Antibody Fv variants against a bacterial antibiotic biosynthesis monooxygenase

Target sequence: MIARHWRGWTTPENADAYESLLLTHILPGIEKIEGHCGGYLLRKDEPSEVEFIVLNLFDSLDAVKRFAGPDYSVALFEPEALALLSRVETAASHYEVRRAGSSDPDGK

Starting Fv, with heavy and light chains each numbered sequentially: VH: QITLKESGPTLVKPTQTLTLTCTFSGFPFVDSGALISWIRQPPGKALEWLALIGSFGVISNNPSLKSRLTVTKDTSKNQVVLTMTNMDPVDTATYYCAREGGFTEDVYWGQGTLVTVSS VL: DIQMTQSPSSLSTSVGDRVTITCRASQGITNLLAWYQQKPGKAPKLLIYEASKLASGVASRFSGSGSGTDFTFTISSLQPEDVATYFCQQLGVKEWTFGQGTKLEIK

This is the structural model for those sequences.
């Protein structure tokens, strides 16, 4: 299982709009890719900028390539997302997942 | 094919409000992630980005003009509308609408419309 | 906001010559820079995106390079139809800004 890590930043004023765009439009599209296994959207608010980390889990590198193409380390951006971002990482990092734990209180 | 065309008045008086319409075709705008910008170019001068609107409703305006600019969309008509208040002779320019490609090559410009501001 | 400083402001050279135009960003924009060609009375035409990628249908004599703050646009062998104004646009930060342009003429 491969984790694809990407990072971007907004101004504080654009943060909620960007999060909404990710949750309602961008991430649902990524979740439909064959081999997508889950993910996380992380947010860290600071006085001058808000950091977002998008972590998507794929069952294989082939699944990552179905999303990102053969040059899979290059970050992909919807044009509308770029309008909200103040700065971005243009490369995504990839990690082999060695353990995925869960402490779900719902018992799922 | 993808086309964009600007329409509206070509002559306005100082203090009046300018309204320009961008009519486009050849691409799906509804829920597509497509982004339309307004850009202007005073005669013989550099391009200046004004505002944008996305298919999901994202809006951004140039901060130096932000109080004067409103951008709206009518998805059923494939139109985006720019409104700019309190026009001044320094706002004389060719106004373009463009479909932005973000980091990609998928950038398409309208032909532009010259707007002259004079008494 | 980011300022884009483009040089030279004008350039006159001969058919077949190599042309070099530079843009410098006031802060880092990674590779998020585009190069445009604009002929009088026409809308800008995209030539280069992501600093170095040639747009579809654009002649191979056009190229771009650079990252961070310093970017270069090159025409390897100037042709008569290349008479135009050239400018960069940064897409890396907040409001997307344009260079002031380089007017290219043939002697």
């Amino acid at each position: 299982m491969i984790a694809r890590h990407w990072r971007g930043w907004t101004t504080p004023e654009n943060a909620d709009a960007y999060e909404s765009l990710l949750l309602t439009h961008i991430l649902p599209g990524i979740e439909k890719i064959e081999g997508h296994c889950g993910g996380y959207l992380l947010r860290k608010d600071e006085p001058s900028e808000v950091e977002f980390i998008v972590l998507n889990l794929f069952d294989s590198l082939d699944a990552v390539k179905r999303f990102a193409g053969p040059d899979y380390s290059v970050a992909l951006f919807e044009p509308e997302a770029l309008a909200l971002l103040s700065r971005v990482e243009t490369a995504a990092s990839h990690y082999e997942v060695r353990r995925a734990g869960s402490s779900d209180p719902d018992g799922k | 094919q993808i086309t964009l065309k600007e329409s509206g008045p070509t002559l306005v008086k100082p203090t009046q409000t300018l309204t320009l319409t961008c009519t486009f075709s050849g691409f799906p705008f509804v829920d597509s992630g497509a982004l339309i910008s307004w850009i202007r170019q005073p005669p013989g001068k550099a391009l200046e980005w004004l505002a944008l609107i996305g298919s999901f409703g994202v809006i951004s305006n140039n901060p130096s003009l932000k109080s004067r600019l409103t951008v709206t969309k009518d998805t059923s008509k494939n139109q985006v509308v720019l409104t700019m208040t309190n026009m001044d002779p320094v706002d004389t320019a060719t106004y373009y609408c463009a479909r932005e490609g973000g980091f990609t090559e998928d950038v398409y410009w309208g032909q532009g419309t010259l707007v002259t501001v004079s008494s | 906001d980011i300022q884009m400083t483009q040089s030279p402001s004008s350039l006159s050279t001969s058919v077949g010559d190599r042309v070099t135009i530079t843009c410098r960003a006031s802060q880092g924009i990674t590779n998020l820079l585009a190069w445009y060609q604009q002929k009088p009375g026409k809308a800008p035409k995209l030539l280069i995106y992501e600093a170095s990628k040639l747009a579809s249908g654009v002649a191979s004599r056009f190229s771009g390079s650079g990252s961070g703050t310093d970017f270069t646009f090159t025409i390897s062998s100037l042709q008569p139809e290349d008479v135009a104004t050239y400018f960069c646009q940064q897409l890396g930060v907040k409001e997307w800004t344009f260079g002031q342009g380089t007017k290219l003429e043939i002697k």

All structures here were computed, and the effects on binding are estimates drawn from them that no experiment has tested.

Round 1. The heavy chain took three changes: G to E at position 33, A to L at 34 and G to L at 54. Predicted affinity fell sharply from that of the starting design. These small CDR-H1 and CDR-H2 residues had all grazed target E80, and the variant could not be placed reliably. Crowding or charge repulsion near E80 was plausible, but no single change could be blamed.

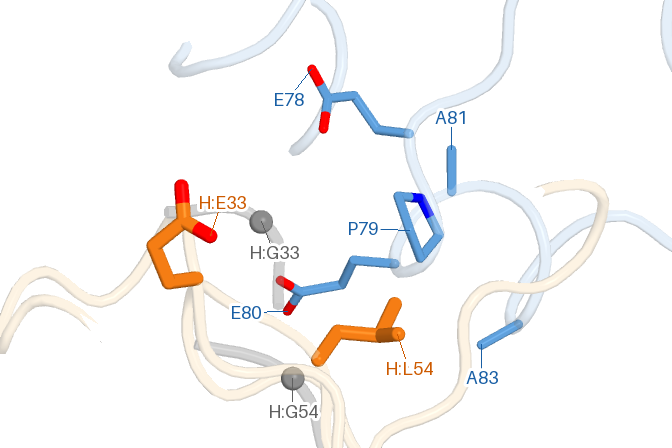
Heavy G to E at 33 and G to L at 54, laid onto the earlier pose near target E78, P79 and E80, with old side chains gray, new ones orange and target residues blue. Dashes in these pictures mark polar contacts in a single prediction; the text counts only contacts that most of the models share.

Round 2. Changing V to A at heavy position 58, in CDR-H2, strengthened the modelled interaction, and this variant became the current lead. Alanine kept valine's backbone hydrogen bond to target E80 and its packing against E80 and L84. Heavy D31 and S32 gained backbone hydrogen bonds to target H25, while heavy F103 left target V88. The smaller side chain may have let the neighboring loop settle closer.

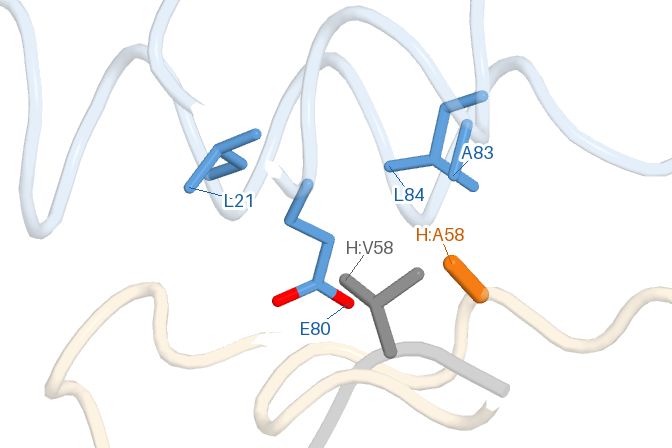
Heavy V to A at 58, with target L21, E80, A83 and L84.

Round 3. D to T at heavy position 31 was paired with K to Q at light position 94, and predicted affinity fell. Heavy D31 had contacted target T24 and H25, while light K94 had rested against target A83. With no dependable pose, it was unclear which contact mattered.

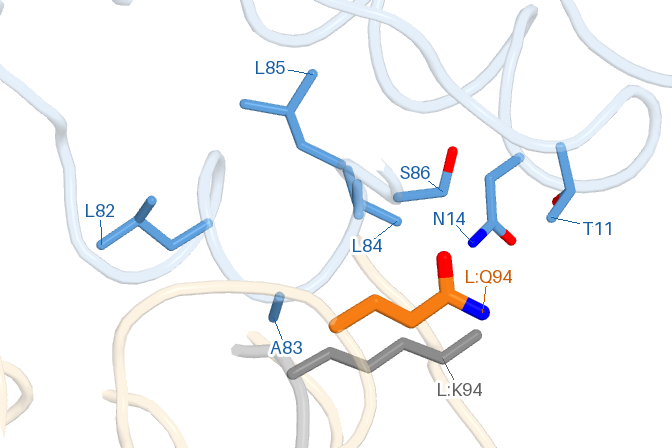
Light K to Q at 94, with target residues including L82, A83 and L84.

Round 4. G to R at heavy position 102, in CDR-H3, left predicted affinity about level and was not kept. Glycine had only brushed target P79, whereas arginine lay against target E78. That gain may have been offset elsewhere, as heavy D31 lost its hydrogen bond to target H25, and heavy L35 and light K94 left target A83.

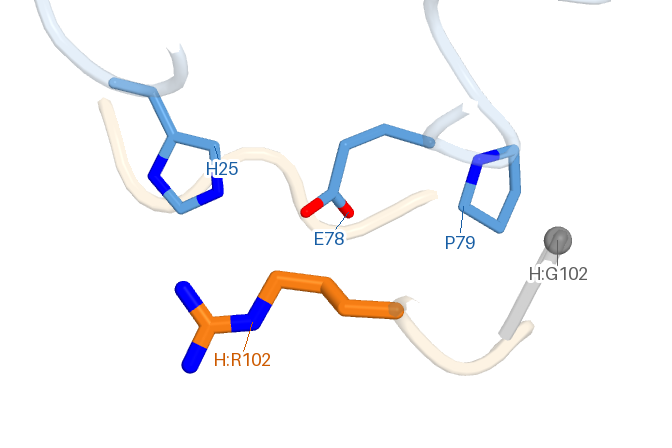
Heavy G to R at 102 near target H25, E78 and P79, with the old binder laid onto the new pose.

Round 5. With G to D at heavy position 33 and G to Q at heavy 102, the modelled interaction became much weaker. Both glycines had lain near target P79, and heavy G33 also bordered target E80. No reliable pose emerged, though an acid beside E80 was a possible problem shared with round 1.

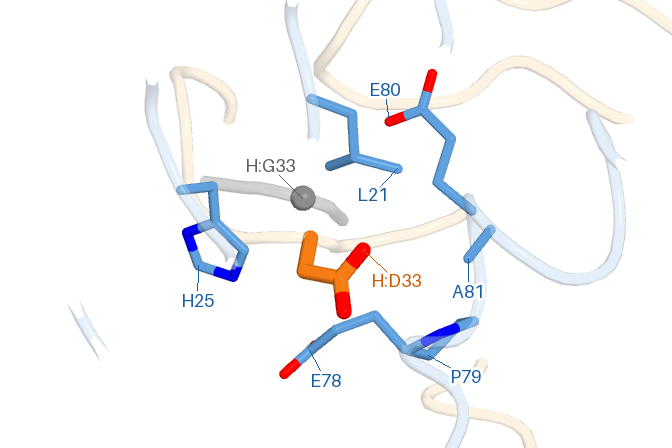
Heavy G to D at 33, laid onto the earlier pose near target H25, P79 and E80.

Round 6. A to H at heavy position 34 raised predicted affinity and joined the current lead. Histidine, like alanine, made only marginal contact with target E80. The adjacent heavy G33, however, gained a hydrogen bond between its backbone and that of E80, suggesting an indirect effect on the shape of CDR-H1.

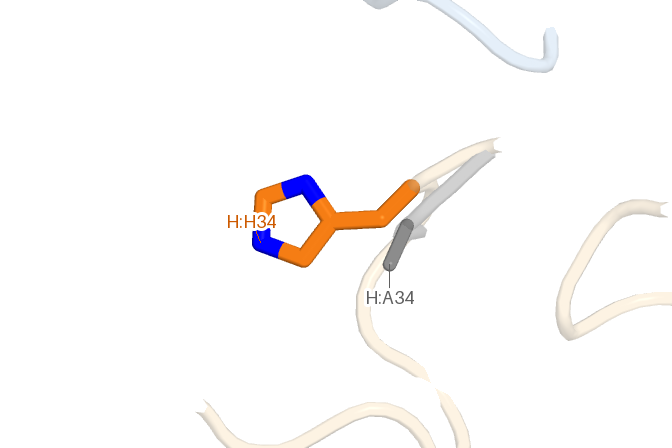
Heavy A to H at 34, with no target residue close enough to be drawn.

Round 7. A lone change, L to K at heavy position 35, greatly weakened the modelled interaction. Leucine had nestled against target P79, E80 and A83, and the lysine variant found no convincing placement. Despite the nearby glutamate, this spot appeared to need a nonpolar side chain, probably because burying a charge against proline and alanine is costly.

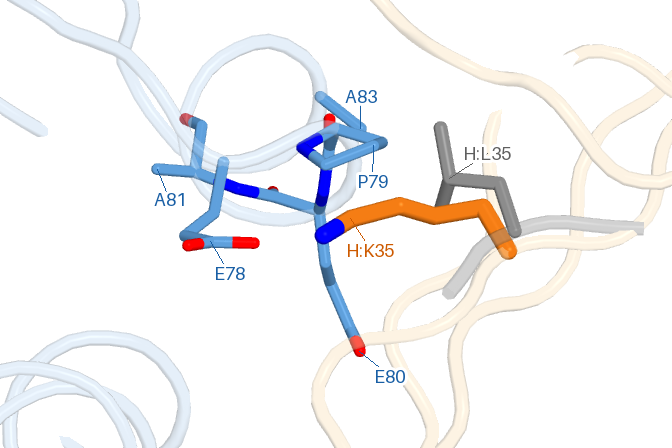
Heavy L to K at 35, laid onto the earlier pose near target P79, E80 and A83.

Round 8. S to R at heavy position 55 came with F to I at heavy 103, and predicted affinity dropped steeply. Serine had hydrogen-bonded to target E80 through both backbone and side chain, and phenylalanine had covered target L76 and F77. The new pose was uncertain. Arginine may have been too large, or isoleucine a poor substitute for the flat ring.

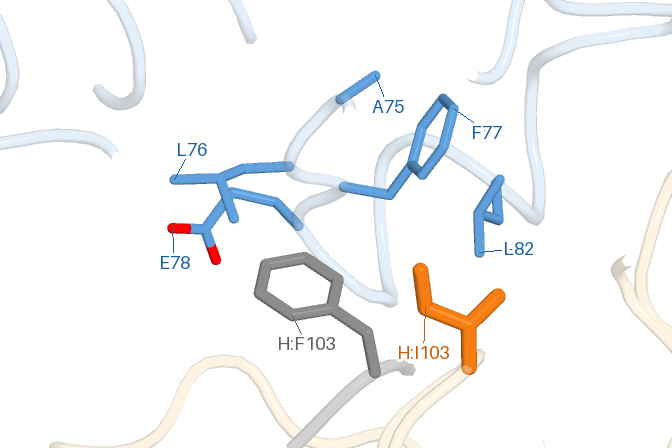
Heavy F to I at 103, with target residues including L76, F77 and L82.

Round 9. Two CDR-H2 changes, G to N at heavy position 57 and A to K at 58, made the modelled interaction far weaker. Both original residues had formed backbone hydrogen bonds to target E80. Larger side chains could have distorted this turn, but there was no trustworthy pose to confirm it.

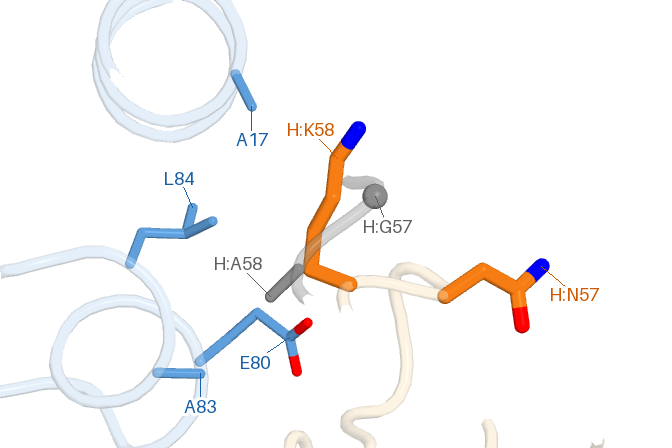
Heavy G to N at 57 and A to K at 58, with target A17, E80, A83 and L84.

Round 10. A to V at heavy position 58 restored the starting residue, and predicted affinity fell. Valine touched target A83 as well as E80 and L84, but the position lost its backbone hydrogen bond to E80. Valine had made that bond in the starting design, so its loss was at most a partial explanation. Both comparisons favored the smaller alanine.

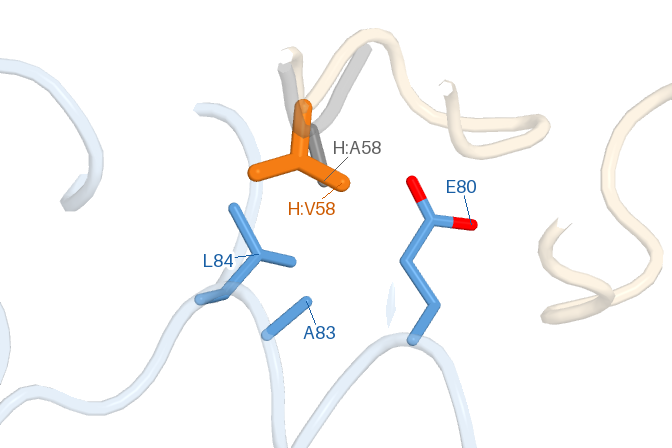
Heavy A to V at 58, with target E80, A83 and L84.

Round 11. The heavy chain received D to P at position 31, L to Y at 52 and S to T at 55. Predicted affinity fell far below that of the current lead. The old residues had contacted target T24, A83 and E80, respectively, and the variant's placement was unresolved. Proline's rigidity or added bulk in CDR-H2 might have been responsible.

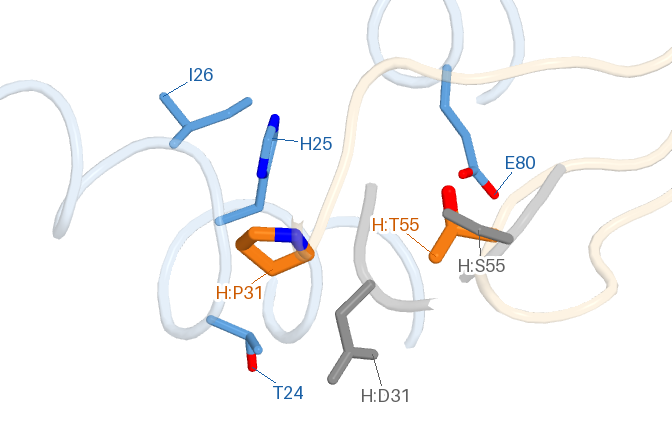
Heavy D to P at 31 and S to T at 55, laid onto the earlier pose near target T24, H25 and E80.

Round 12. S to Y at heavy position 32, S to N at heavy 55 and T to S at light 30 together weakened the modelled interaction greatly. Tyrosine leaned on target H25 but gave up the backbone hydrogen bond to it. Asparagine kept only the backbone bond to target E80, and heavy G33 lost its own bond there. A new hydrogen bond from light S30 to target T90 apparently could not compensate.

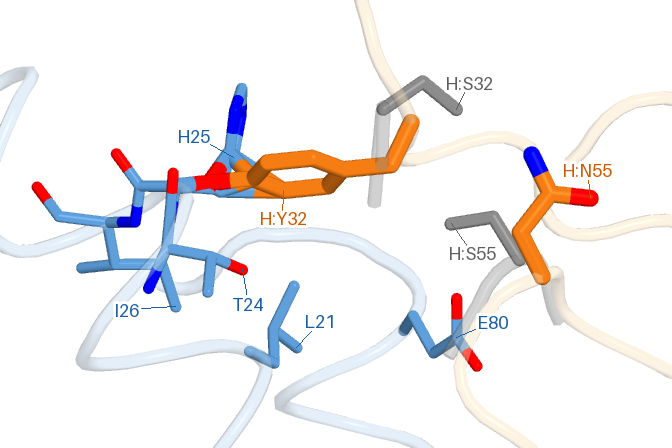
Heavy S to Y at 32 and S to N at 55, with target residues including T24, H25 and E80.

Round 13. T to F at heavy position 104 was combined with V to L at light position 93. Predicted affinity rose sharply, and both changes entered the current lead. Neither old residue had held a steady contact. Now heavy F104 packed against target F77, E78, P79 and L82, while light L93, in CDR-L3, reached target L82, L85 and V88. Covering this largely hydrophobic patch probably outweighed the contacts lost at target T24 and E80, although each change's share was unknown.

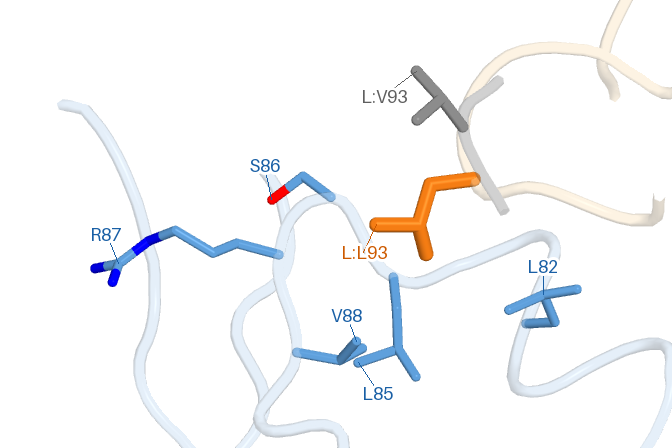
Light V to L at 93, with target residues including L82, L85 and V88.

Round 14. Three heavy changes followed: D to N at position 31, H to A at 34 and E to Y at 100. The modelled interaction got stronger, and all three were carried forward. Heavy N31 turned a glancing contact into a backbone hydrogen bond to target H25, while position 34 stayed peripheral. Tyrosine replaced glutamate against target P79, plausibly a better match because aromatic rings stack well on proline. Removing two acids may also have suited a surface bearing target E78 and E80. Heavy G33 regained its bond to E80 without the histidine, while heavy S55 lost its side-chain bond.

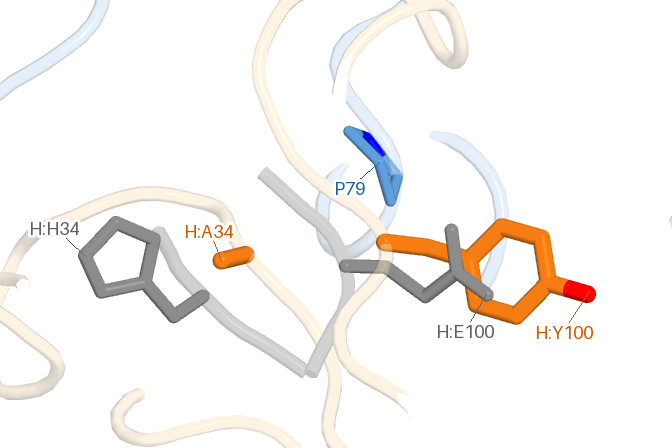
Heavy E to Y at 100 and H to A at 34, with target P79.

Round 15. After F to I at heavy position 104 and L to I at light position 93, predicted affinity fell steeply. Heavy I104 made no lasting contact where the ring had covered target F77, P79 and L82. Light 93 shifted from target L82 and L85 to S86, R87 and V88. Both replacements were hydrophobic, so shape and reach seemed to matter too.

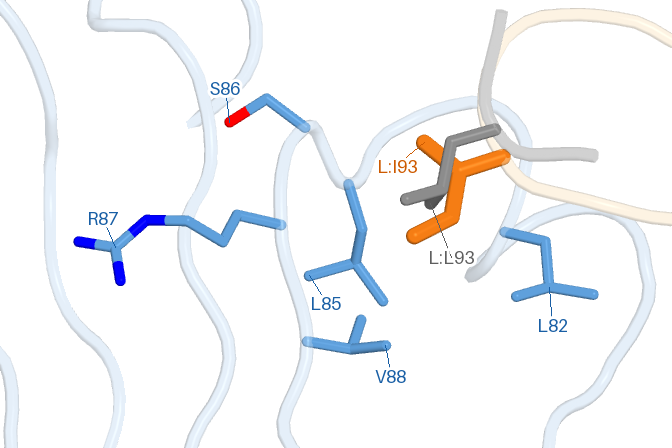
Light L to I at 93, with target L82 and L85 through V88.

Round 16. The heavy chain took S to T at position 55, F to M at 56 and G to I at 102, giving a much weaker modelled interaction. Local contacts explained little: threonine added a hydrogen bond to target E80, methionine kept phenylalanine's partners, and isoleucine reached target H25. The cost may have lain elsewhere, since heavy G33 lost its bond to target E80, and heavy L35 and F103 parted from target A83 and L76, respectively.

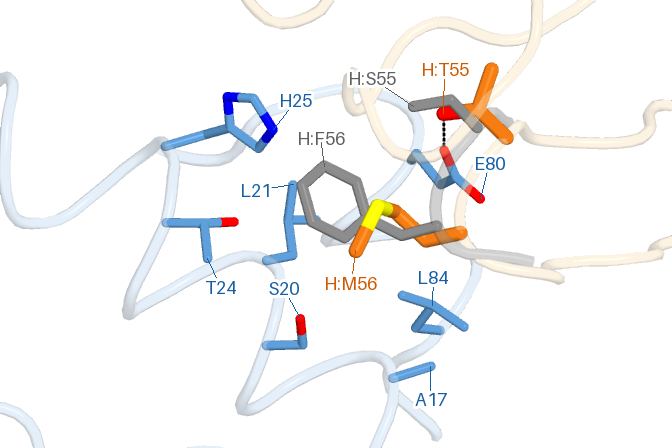
Heavy F to M at 56 and S to T at 55, with target residues including S20, L21 and E80.

Round 17. N to D at heavy position 31, G to S at heavy 102 and F to T at heavy 104 lowered predicted affinity. Aspartate lost the bond to target H25, serine remained at the fringe, and threonine left target F77, P79 and L82 without the ring. Heavy Y100 also came away from target P79. This was consistent with a role for heavy F104, without isolating it.

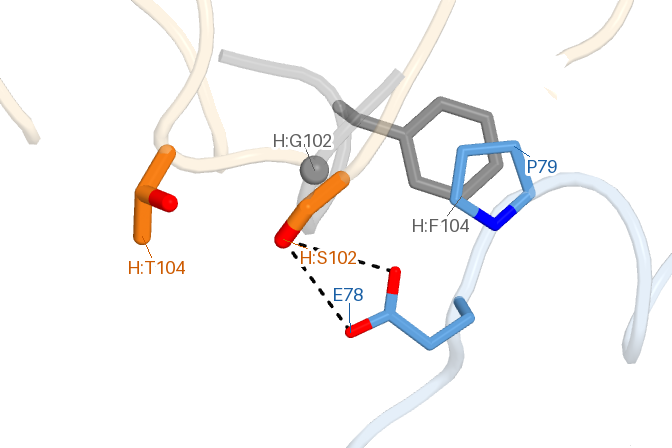
Heavy F to T at 104 and G to S at 102 near target E78 and P79, with the old binder laid onto the new pose.

Round 18. G to R at heavy position 102 was tried alone on the current lead, and the modelled interaction weakened. Where glycine had skimmed the surface, arginine formed a salt bridge with target E78. However, heavy G33 lost its bond to target E80, and heavy L35 and F103 lost their packing against target A83 and F77, respectively. The same change had been neutral in round 4, so its cost seemed to depend on the surrounding fit.

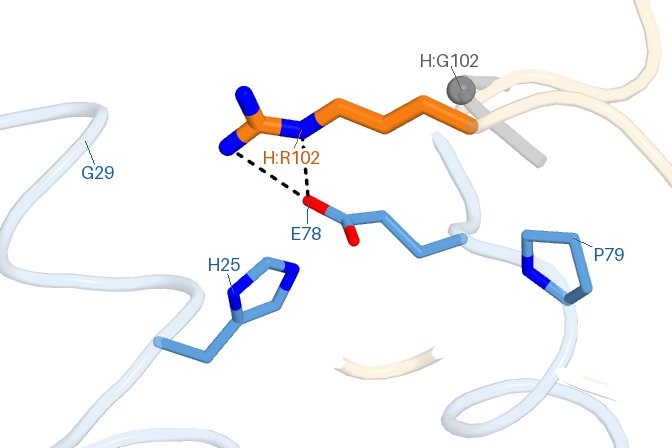
Heavy G to R at 102, with target H25, G29, E78 and P79.

The round 14 variant ranked best overall, with predicted affinity far above the start. It differed from the starting design by heavy N31, A58, Y100 and F104 and light L93, and its interface was modelled with confidence.

Final sequence: VH: QITLKESGPTLVKPTQTLTLTCTFSGFPFVNSGALISWIRQPPGKALEWLALIGSFGAISNNPSLKSRLTVTKDTSKNQVVLTMTNMDPVDTATYYCARYGGFFEDVYWGQGTLVTVSS VL: DIQMTQSPSSLSTSVGDRVTITCRASQGITNLLAWYQQKPGKAPKLLIYEASKLASGVASRFSGSGSGTDFTFTISSLQPEDVATYFCQQLGLKEWTFGQGTKLEIK

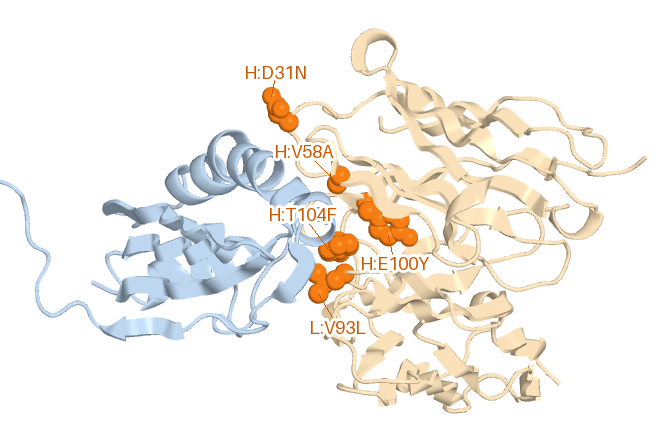
The final complex, with the target pale blue, the binder pale orange and side chains that differ from the start as orange spheres.

The predictions favored a binder that surrounded target E80 with backbone hydrogen bonds from small residues: heavy G33, S55, G57 and A58. Beside them, heavy F56 added another such bond and covered target S20 and L21, while heavy N31 and S32 bonded to target H25.

They also favored broad nonpolar cover over target L76, F77, P79, L82, A83 and L85. This came from aromatic rings at heavy 100, 103 and 104 and leucines at heavy 35, light 32 and light 93. Single changes supported leucine at heavy 35, alanine at heavy 58 and, in the best design, glycine at heavy 102. The other preferences rested on contacts or grouped changes.

The predictions argued against a charge at heavy 35 and against variants carrying an acid at heavy 33, added bulk in the CDR-H2 turn, or β-branched residues at heavy 103, heavy 104 or light 93. An extra hydrogen bond or salt bridge was not by itself enough to raise predicted affinity.